Side-chain substitutions in a nanobody against an HI0074 family protein

The starting design is a 115-residue nanobody modelled against a bacterial HI0074 family nucleotidyltransferase substrate binding protein. It sits across a helical surface and an adjoining loop, touching the target with all three complementarity-determining regions (CDRs). Every structure and binding effect described here is computed, and none is measured.

Target sequence: MTNTENIRWKQRFQNFEKALTVFKDRCSDVKVHPKGSKYYDAFQMALVQAFEILIELSWKVLKDYLENEGYTEVQTGKRAFRQAFQDGMIENGEVWLKALEIRNHTSHIYDVSILEDLNVFVIESFLPEVKKLHNTLQAEL

Starting nanobody sequence: QLQLVESGGGLVQAGGSMRLSCAASRNINRIDMGWHRQAPGKQRELVAKIDRRGTDYADSVKGRFTISRDNTKNTVYLQMNSLKVEDTAVYYCAARFPGSEELYWGQGTQVTVSS

Co-folded model of the target and the binder:
């Protein structure tokens, strides 16, 4: 019997999927409402929040998955991504490590140039990587 | 970030055997691996693939070719038996990370089957 309800990473994966959906919507909102438009600042802040939630759930679902596979040294985001990279579950470990670094310093993102760099990174680098993680975990259900 | 290096190609007489190797620069436990080939003037075609579900082969090589892997050496093999002149091609190792549709390619190794 395959039982998603009894396996912790599969339960967390449902929350990851919800966060991914919100994140994708916020990426679209920032694209559709360009810098300088009336609502841009609000969509920008919403994107930052969606990103923070998604990176947190990304490493936690990986932690739960790797623990289910017998790994024990995966209790931080950095360790979870490092192990996932070594195992071949993620392709671009540097993108994930940069995402963690950005998340840890989000209190410093009031500078317009930093926010523009953040938008480019999360839309062009992080979004493709997190979609791949979603596909990988989905295939493991 | 993934490099693939093929080796083992060369000249072989029809009816002979040859083994190709593909060394990967990273752990391949969860990576889909495969061999493709391209004969002169033809499109590149899938020959064999191996993933966590098993192996699959092009109809033209079934029963003659075997794909296998050694995850401890990050290496994939293609054992080619009962070779035919029609098997003459450049053989390419290919890799696909889980959740991705894009392929990484090696530079290829020439296999020439003479009558």
């Amino acid at each position: 019997m395959t039982n998603t309800e009894n396996i912790r990473w599969k339960q967390r994966f449902q929350n990851f999927e919800k966060a991914l959906t919100v994140f994708k919507d916020r990426c679209s909102d920032v694209k559709v409402h360009p810098k300088g438009s009336k609502y841009y600042d609000a969509f920008q802040m919403a994107l930052v929040q969606a990103f923070e939630i998604l990176i947190e759930l990304s490493w936690k679902v990986l932690k739960d998955y790797l623990e289910n596979e017998g790994y024990t040294e995966v209790q931080t985001g950095k360790r979870a991504f490092r192990q996932a990279f070594q195992d071949g579950m993620i392709e671009n470990g540097e993108v994930w490590l940069k995402a963690l670094e950005i998340r840890n310093h989000t209190s410093h993102i009031y500078d317009v140039s930093i926010l523009e760099d953040l938008n480019v990174f999360v839309i062009e680098s992080f979004l493709p990587e997190v979609k791949k993680l979603h596909n990988t975990l989905q295939a493991e259900l | 970030q993934l490099q693939l290096v093929e080796s083992g190609g060369g000249l072989v007489q029809a009816g002979g055997s040859m083994r190709l190797s593909c060394a990967a620069s990273r752990n391949i436990n969860r990576i889909d691996m495969g061999w493709h080939r391209q004969a002169p003037g033809k499109q590149r075609e899938l020959v064999a693939k191996i993933d966590r579900r098993g192996t699959d082969y092009a109809d033209s090589v079934k029963g003659r070719f075997t794909i296998s892997r050694d995850n401890t050496k990050n290496t994939v093999y293609l054992q080619m038996n009962s070779l035919k002149v029609e098997d003459t091609a450049v053989y390419y190792c290919a890799a696909r990370f889980p959740g991705s549709e894009e392929l990484y390619w090696g530079q290829g190794t020439q296999v020439t089957v003479s009558s």

Residues are numbered sequentially along each chain, without an antibody numbering scheme. In CDR1, R26 hydrogen bonds to the backbone of target residues F85, I90 and E91 and rests against F85. Nearby, R30 hydrogen bonds to target Y65, forms salt bridges with E69 and D87, and lies against D87 and M89. CDR2 supplies a salt bridge from R52 to target E140. In CDR3, F97 and Y104 both contact target E91, with Y104 adding a hydrogen bond, while the backbones of P98 and G99 hydrogen bond to target T136 and N135, respectively. This nanobody is the initial working design, and each variant is compared with the working design from which it is made.

The first variant, R30H in CDR1, ranks lower than the working design. Arginine reaches target Y65 and the acidic E69 and D87, whereas the histidine variant has no reliably predicted binding position. Histidine is shorter and mostly uncharged, so it probably gives up the salt bridges without offering enough in return.

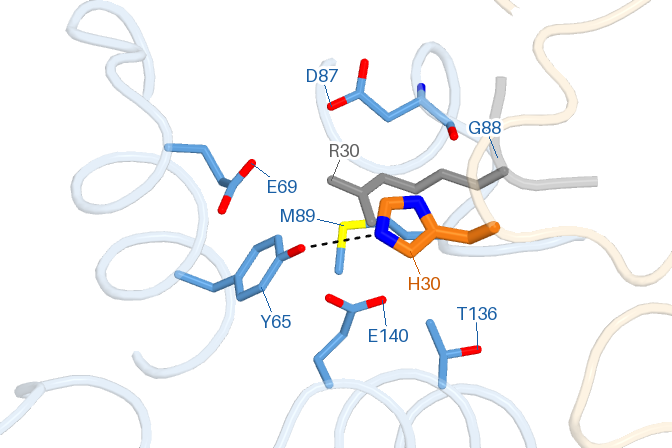
R30H is shown near target Y65, E69, D87 and M89, with the old side chain gray, the new one orange and target residues blue. Throughout, dashed lines are the polar contacts of just the one model drawn; the description keeps to bonds found in a majority of the models.

S100R, in CDR3, is predicted to be deleterious. The serine only grazes target E91 and K132, and with arginine the complex cannot be modelled with confidence. Although E91 might seem a suitable partner for a positive charge, a long side chain may be hard to accommodate here, especially beside the like-charged K132.

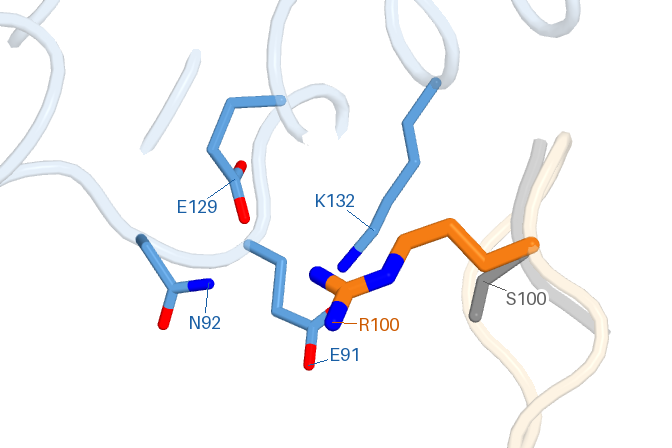
S100R is shown with target E91, N92, E129 and K132.

The neighbouring substitution G99Y ranks lower. Glycine bonds through its backbone to target N135, but the tyrosine variant settles into no dependable arrangement. Glycine takes little room and permits backbone angles that other residues resist, and either property may matter in this part of CDR3.

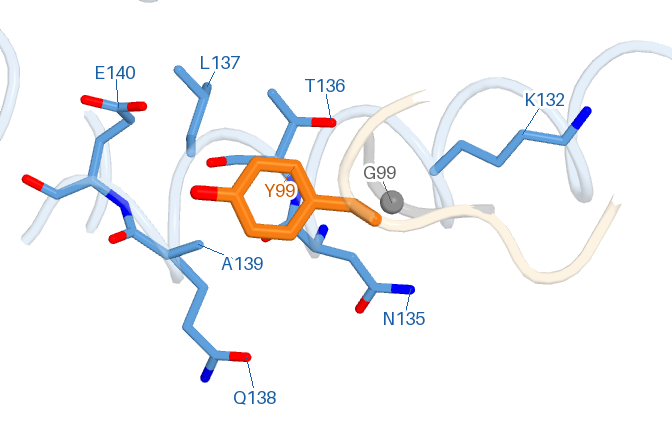
G99Y is shown beside target K132, N135, T136 and A139.

Y104F, also in CDR3, is predicted to be deleterious. Tyrosine both lies against target E91 and hydrogen bonds to it, and the variant's placement is uncertain. Because phenylalanine keeps the ring and lacks only the hydroxyl, loss of that hydrogen bond is the likely cause.

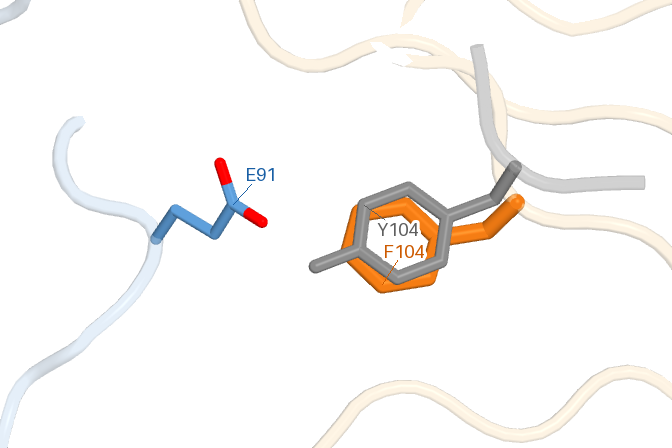
Y104F is shown next to target E91.

Back in CDR1, R30Y ranks far higher and becomes the working design. Tyrosine gives up the salt bridges to target E69 and D87 but retains a hydrogen bond to Y65 and the packing against D87 and M89. New contacts appear around it, as binder N27 meets target D87 and binder I31 and F97 meet target G88. A broad ring tipped with a hydroxyl seems to let the nanobody fit more closely against this loop, which apparently outweighs the lost charge pairing.

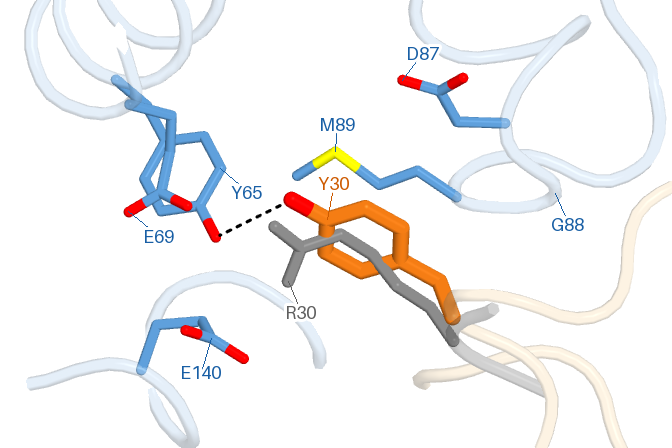
R30Y is shown among target Y65, E69, D87, G88 and M89.

The CDR3 substitution P98L is predicted to be beneficial and is carried forward with R30Y. Proline touches target M89 and T136 and makes a backbone hydrogen bond to T136. Leucine loses that bond and the M89 contact, lying instead against T136 and A139 on a target helix. Binder R52 also gains packing against target E140, and binder F97 against target I90. The benefit may come from the longer hydrophobic side chain, from a freer backbone that lets neighbours settle, or from both.

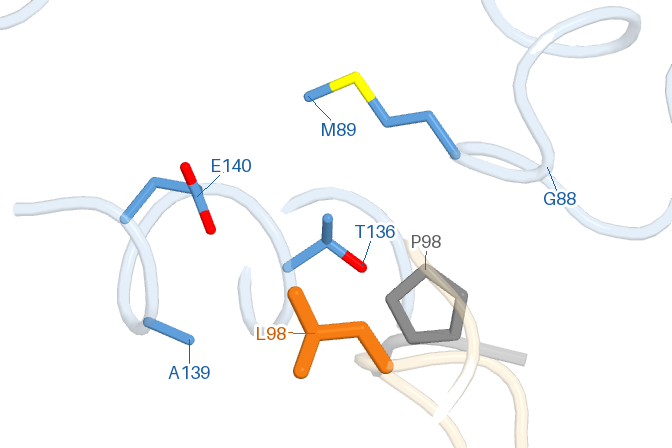
P98L is shown with target M89, T136, A139 and E140.

With R52N in CDR2, the variant ranks far lower. Arginine lies along target E140 and forms a salt bridge with it, while the short, neutral asparagine scarcely reaches it. The contact between binder F97 and target I90 disappears too. Length and positive charge together appear to anchor this side of the interface.

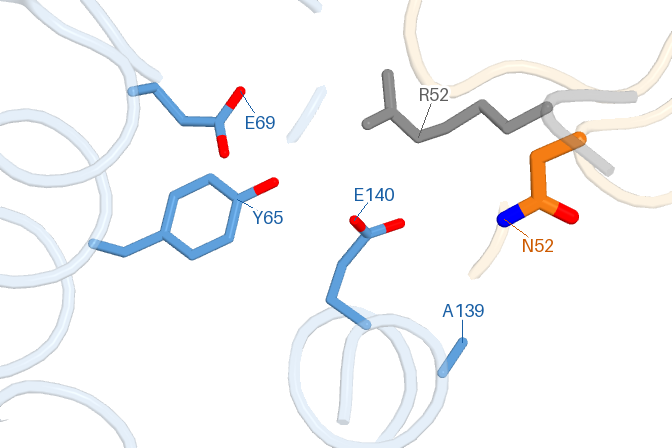
R52N is shown near target Y65, E69, A139 and E140.

F97L, in CDR3, is predicted to be strongly deleterious. Phenylalanine covers G88, I90 and E91 in the target loop, and no trustworthy complex emerges with leucine. Both side chains are hydrophobic, which suggests that the position needs the reach or flat face of an aromatic ring.

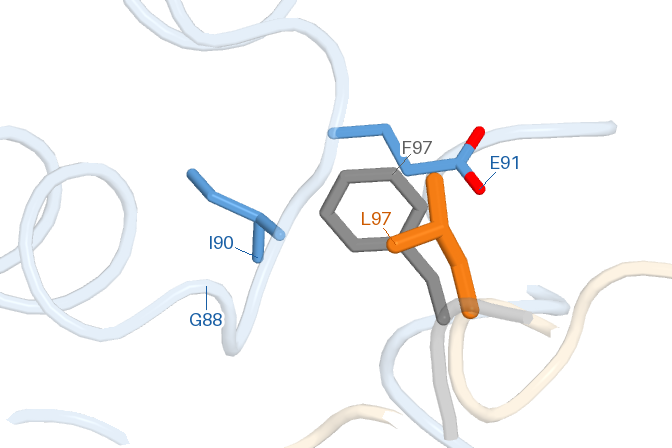
F97L is shown against target G88, I90 and E91.

The CDR1 variant R26Y ranks far below the working design. Arginine hydrogen bonds to the target backbone at F85, I90 and E91, and the tyrosine variant cannot be placed reliably. A guanidinium group can donate hydrogen bonds to several carbonyl oxygens at once, an arrangement that a single hydroxyl is unlikely to reproduce. The same exchange thus has opposite effects at binder positions 26 and 30.

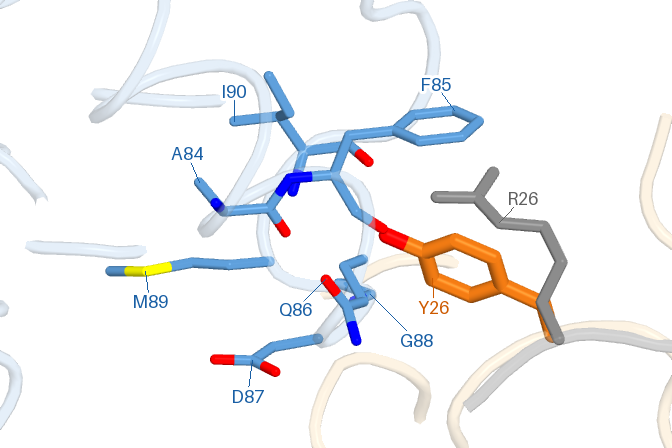
R26Y is shown beside target F85, Q86, D87 and I90.

F97W in CDR3 ranks higher and joins R30Y+P98L in the working design. Tryptophan keeps the packing against target I90 and E91 and replaces the packing against G88 with a hydrogen bond to its backbone. The indole NH is a donor that phenylalanine lacks, which plausibly explains the gain, although the surroundings also shift. Binder Y30 gains contact with target G88 and T136, binder L98 moves from target T136 and A139 to N135, and binder G99 loses its backbone bond to N135.

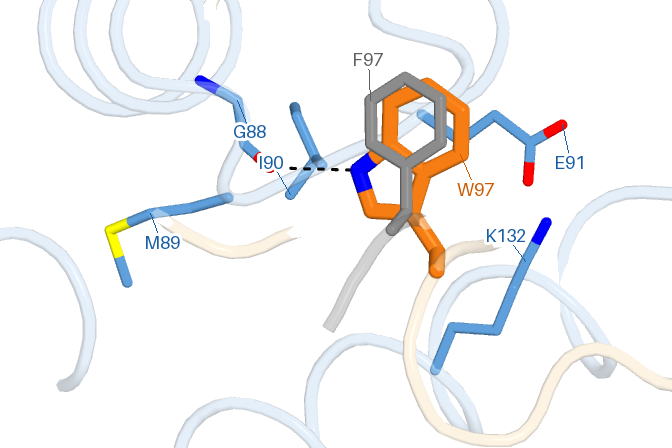
F97W is shown with target G88, M89, I90 and E91.

In CDR2, R52H is predicted to be strongly deleterious. It removes the arginine that packs and pairs with target E140, leaving the binding geometry unresolved. Histidine, like asparagine, is shorter and lacks a dependable positive charge, so both results point to the value of the salt bridge.

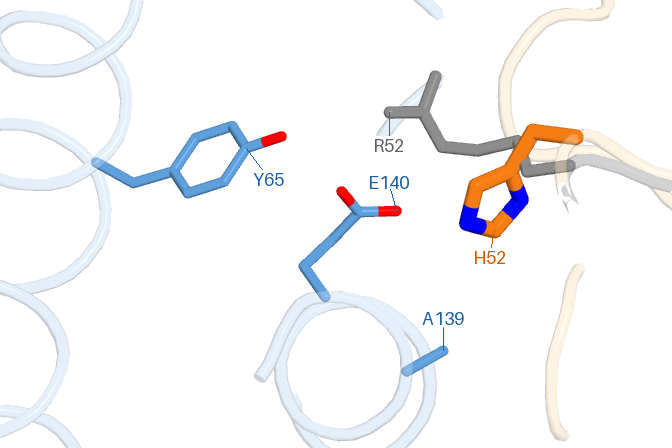
R52H is shown near target Y65, A139 and E140.

The CDR1 substitution Y30K ranks far lower. In the working design, tyrosine hydrogen bonds to target Y65 and nestles among Y65, D87, G88, M89, T136 and E140. Lysine yields no convincing model of the complex. Its charge looks suited to the nearby acids, but a thin, flexible chain probably cannot fill the space that the ring occupies.

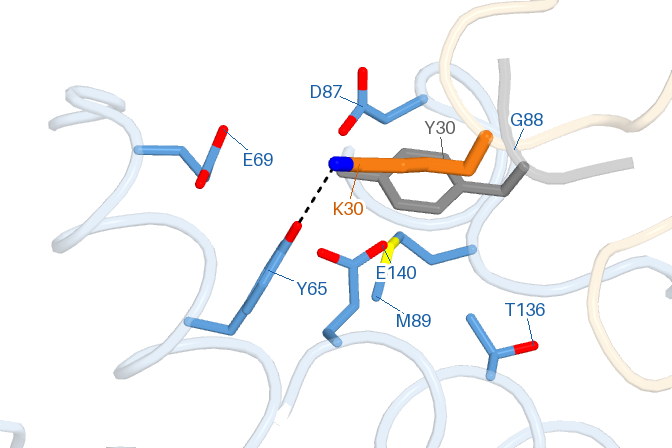
Y30K is shown among target Y65, E69, D87, M89 and E140.

N29P, one position earlier, is predicted to be strongly deleterious. Asparagine only brushes target D87 and the variant has no well-defined placement, so the contacts do not explain the result. Proline restricts the backbone and removes its NH, which might distort the loop that presents binder R26 and Y30.

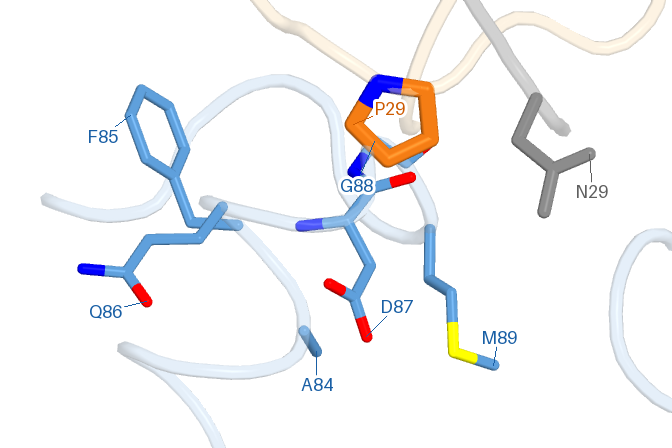
N29P is shown beside target F85, Q86, D87 and G88.

Y30R, which restores the starting residue in CDR1, ranks far lower than the working design. The ring that spans target Y65, M89 and T136 is gone, and the nanobody is no longer positioned with confidence, even though arginine forms salt bridges in the starting model. As with lysine, charge seems a poor replacement for the fit of tyrosine, perhaps especially now that CDR3 has changed.

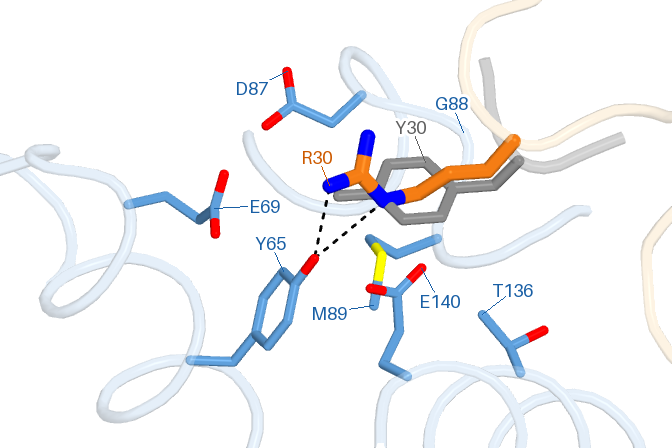
Y30R is shown with target Y65, E69, D87, M89 and T136.

The CDR3 variant S100F ranks far lower. Serine makes only glancing contact with target K132, and the prediction with phenylalanine is too uncertain to assign contacts. Since both a charged and an aromatic replacement are deleterious, the position may need a small residue for reasons of space or loop shape.

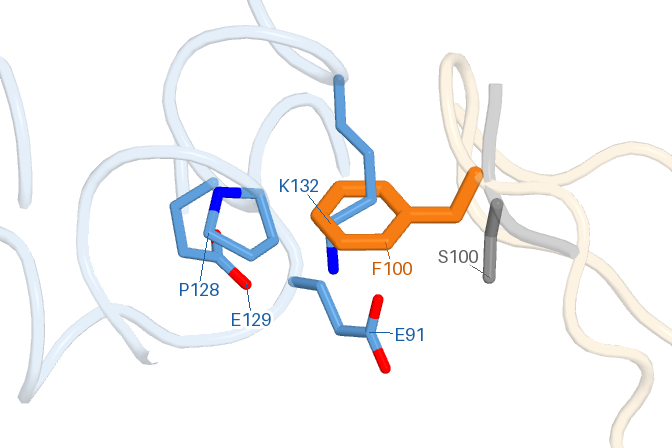
S100F is shown near target E91, P128, E129 and K132.

The best design of the series carries R30Y+P98L+F97W. It ranks far higher than the starting design, and its interface is predicted with moderate confidence.

Final nanobody sequence: QLQLVESGGGLVQAGGSMRLSCAASRNINYIDMGWHRQAPGKQRELVAKIDRRGTDYADSVKGRFTISRDNTKNTVYLQMNSLKVEDTAVYYCAARWLGSEELYWGQGTQVTVSS

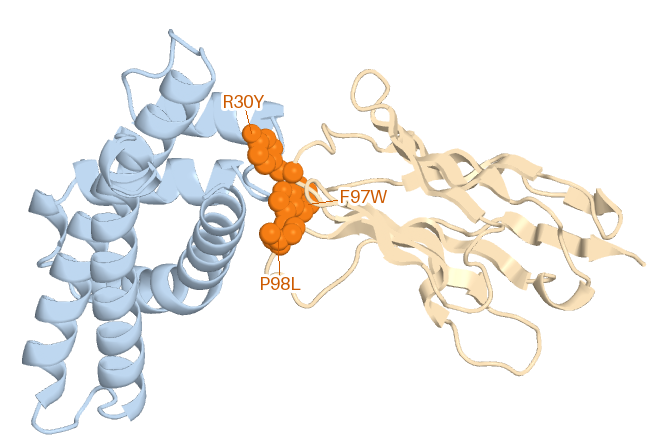
The whole final complex is shown with the target pale blue, the nanobody pale orange and the side chains that differ from the start as orange spheres.

Against this target, the predictions favor a binder that grips the stretch from F85 to E91 through close packing and hydrogen bonds, several of them to the target backbone. On the nanobody, that means arginine at 26 for the backbone of target F85, I90 and E91, and tyrosine at 30 to bond with Y65 while covering D87, G88 and M89. Position 97 is best served by a large aromatic, with tryptophan adding a bond to target G88, and position 104 by a tyrosine whose hydroxyl reaches E91. Along the target helix from N135 to E140, the predictions favor arginine at binder position 52 for the salt bridge and leucine over proline at 98.

They disfavor histidine, lysine or arginine at binder position 30 despite the acids nearby, tyrosine at 26, shorter and less charged residues at 52, and removal of the ring at 97 or the hydroxyl at 104. They also count against proline at 29 and bulky side chains at 99 or 100, positions that make little direct contact yet tolerate none of the substitutions tried.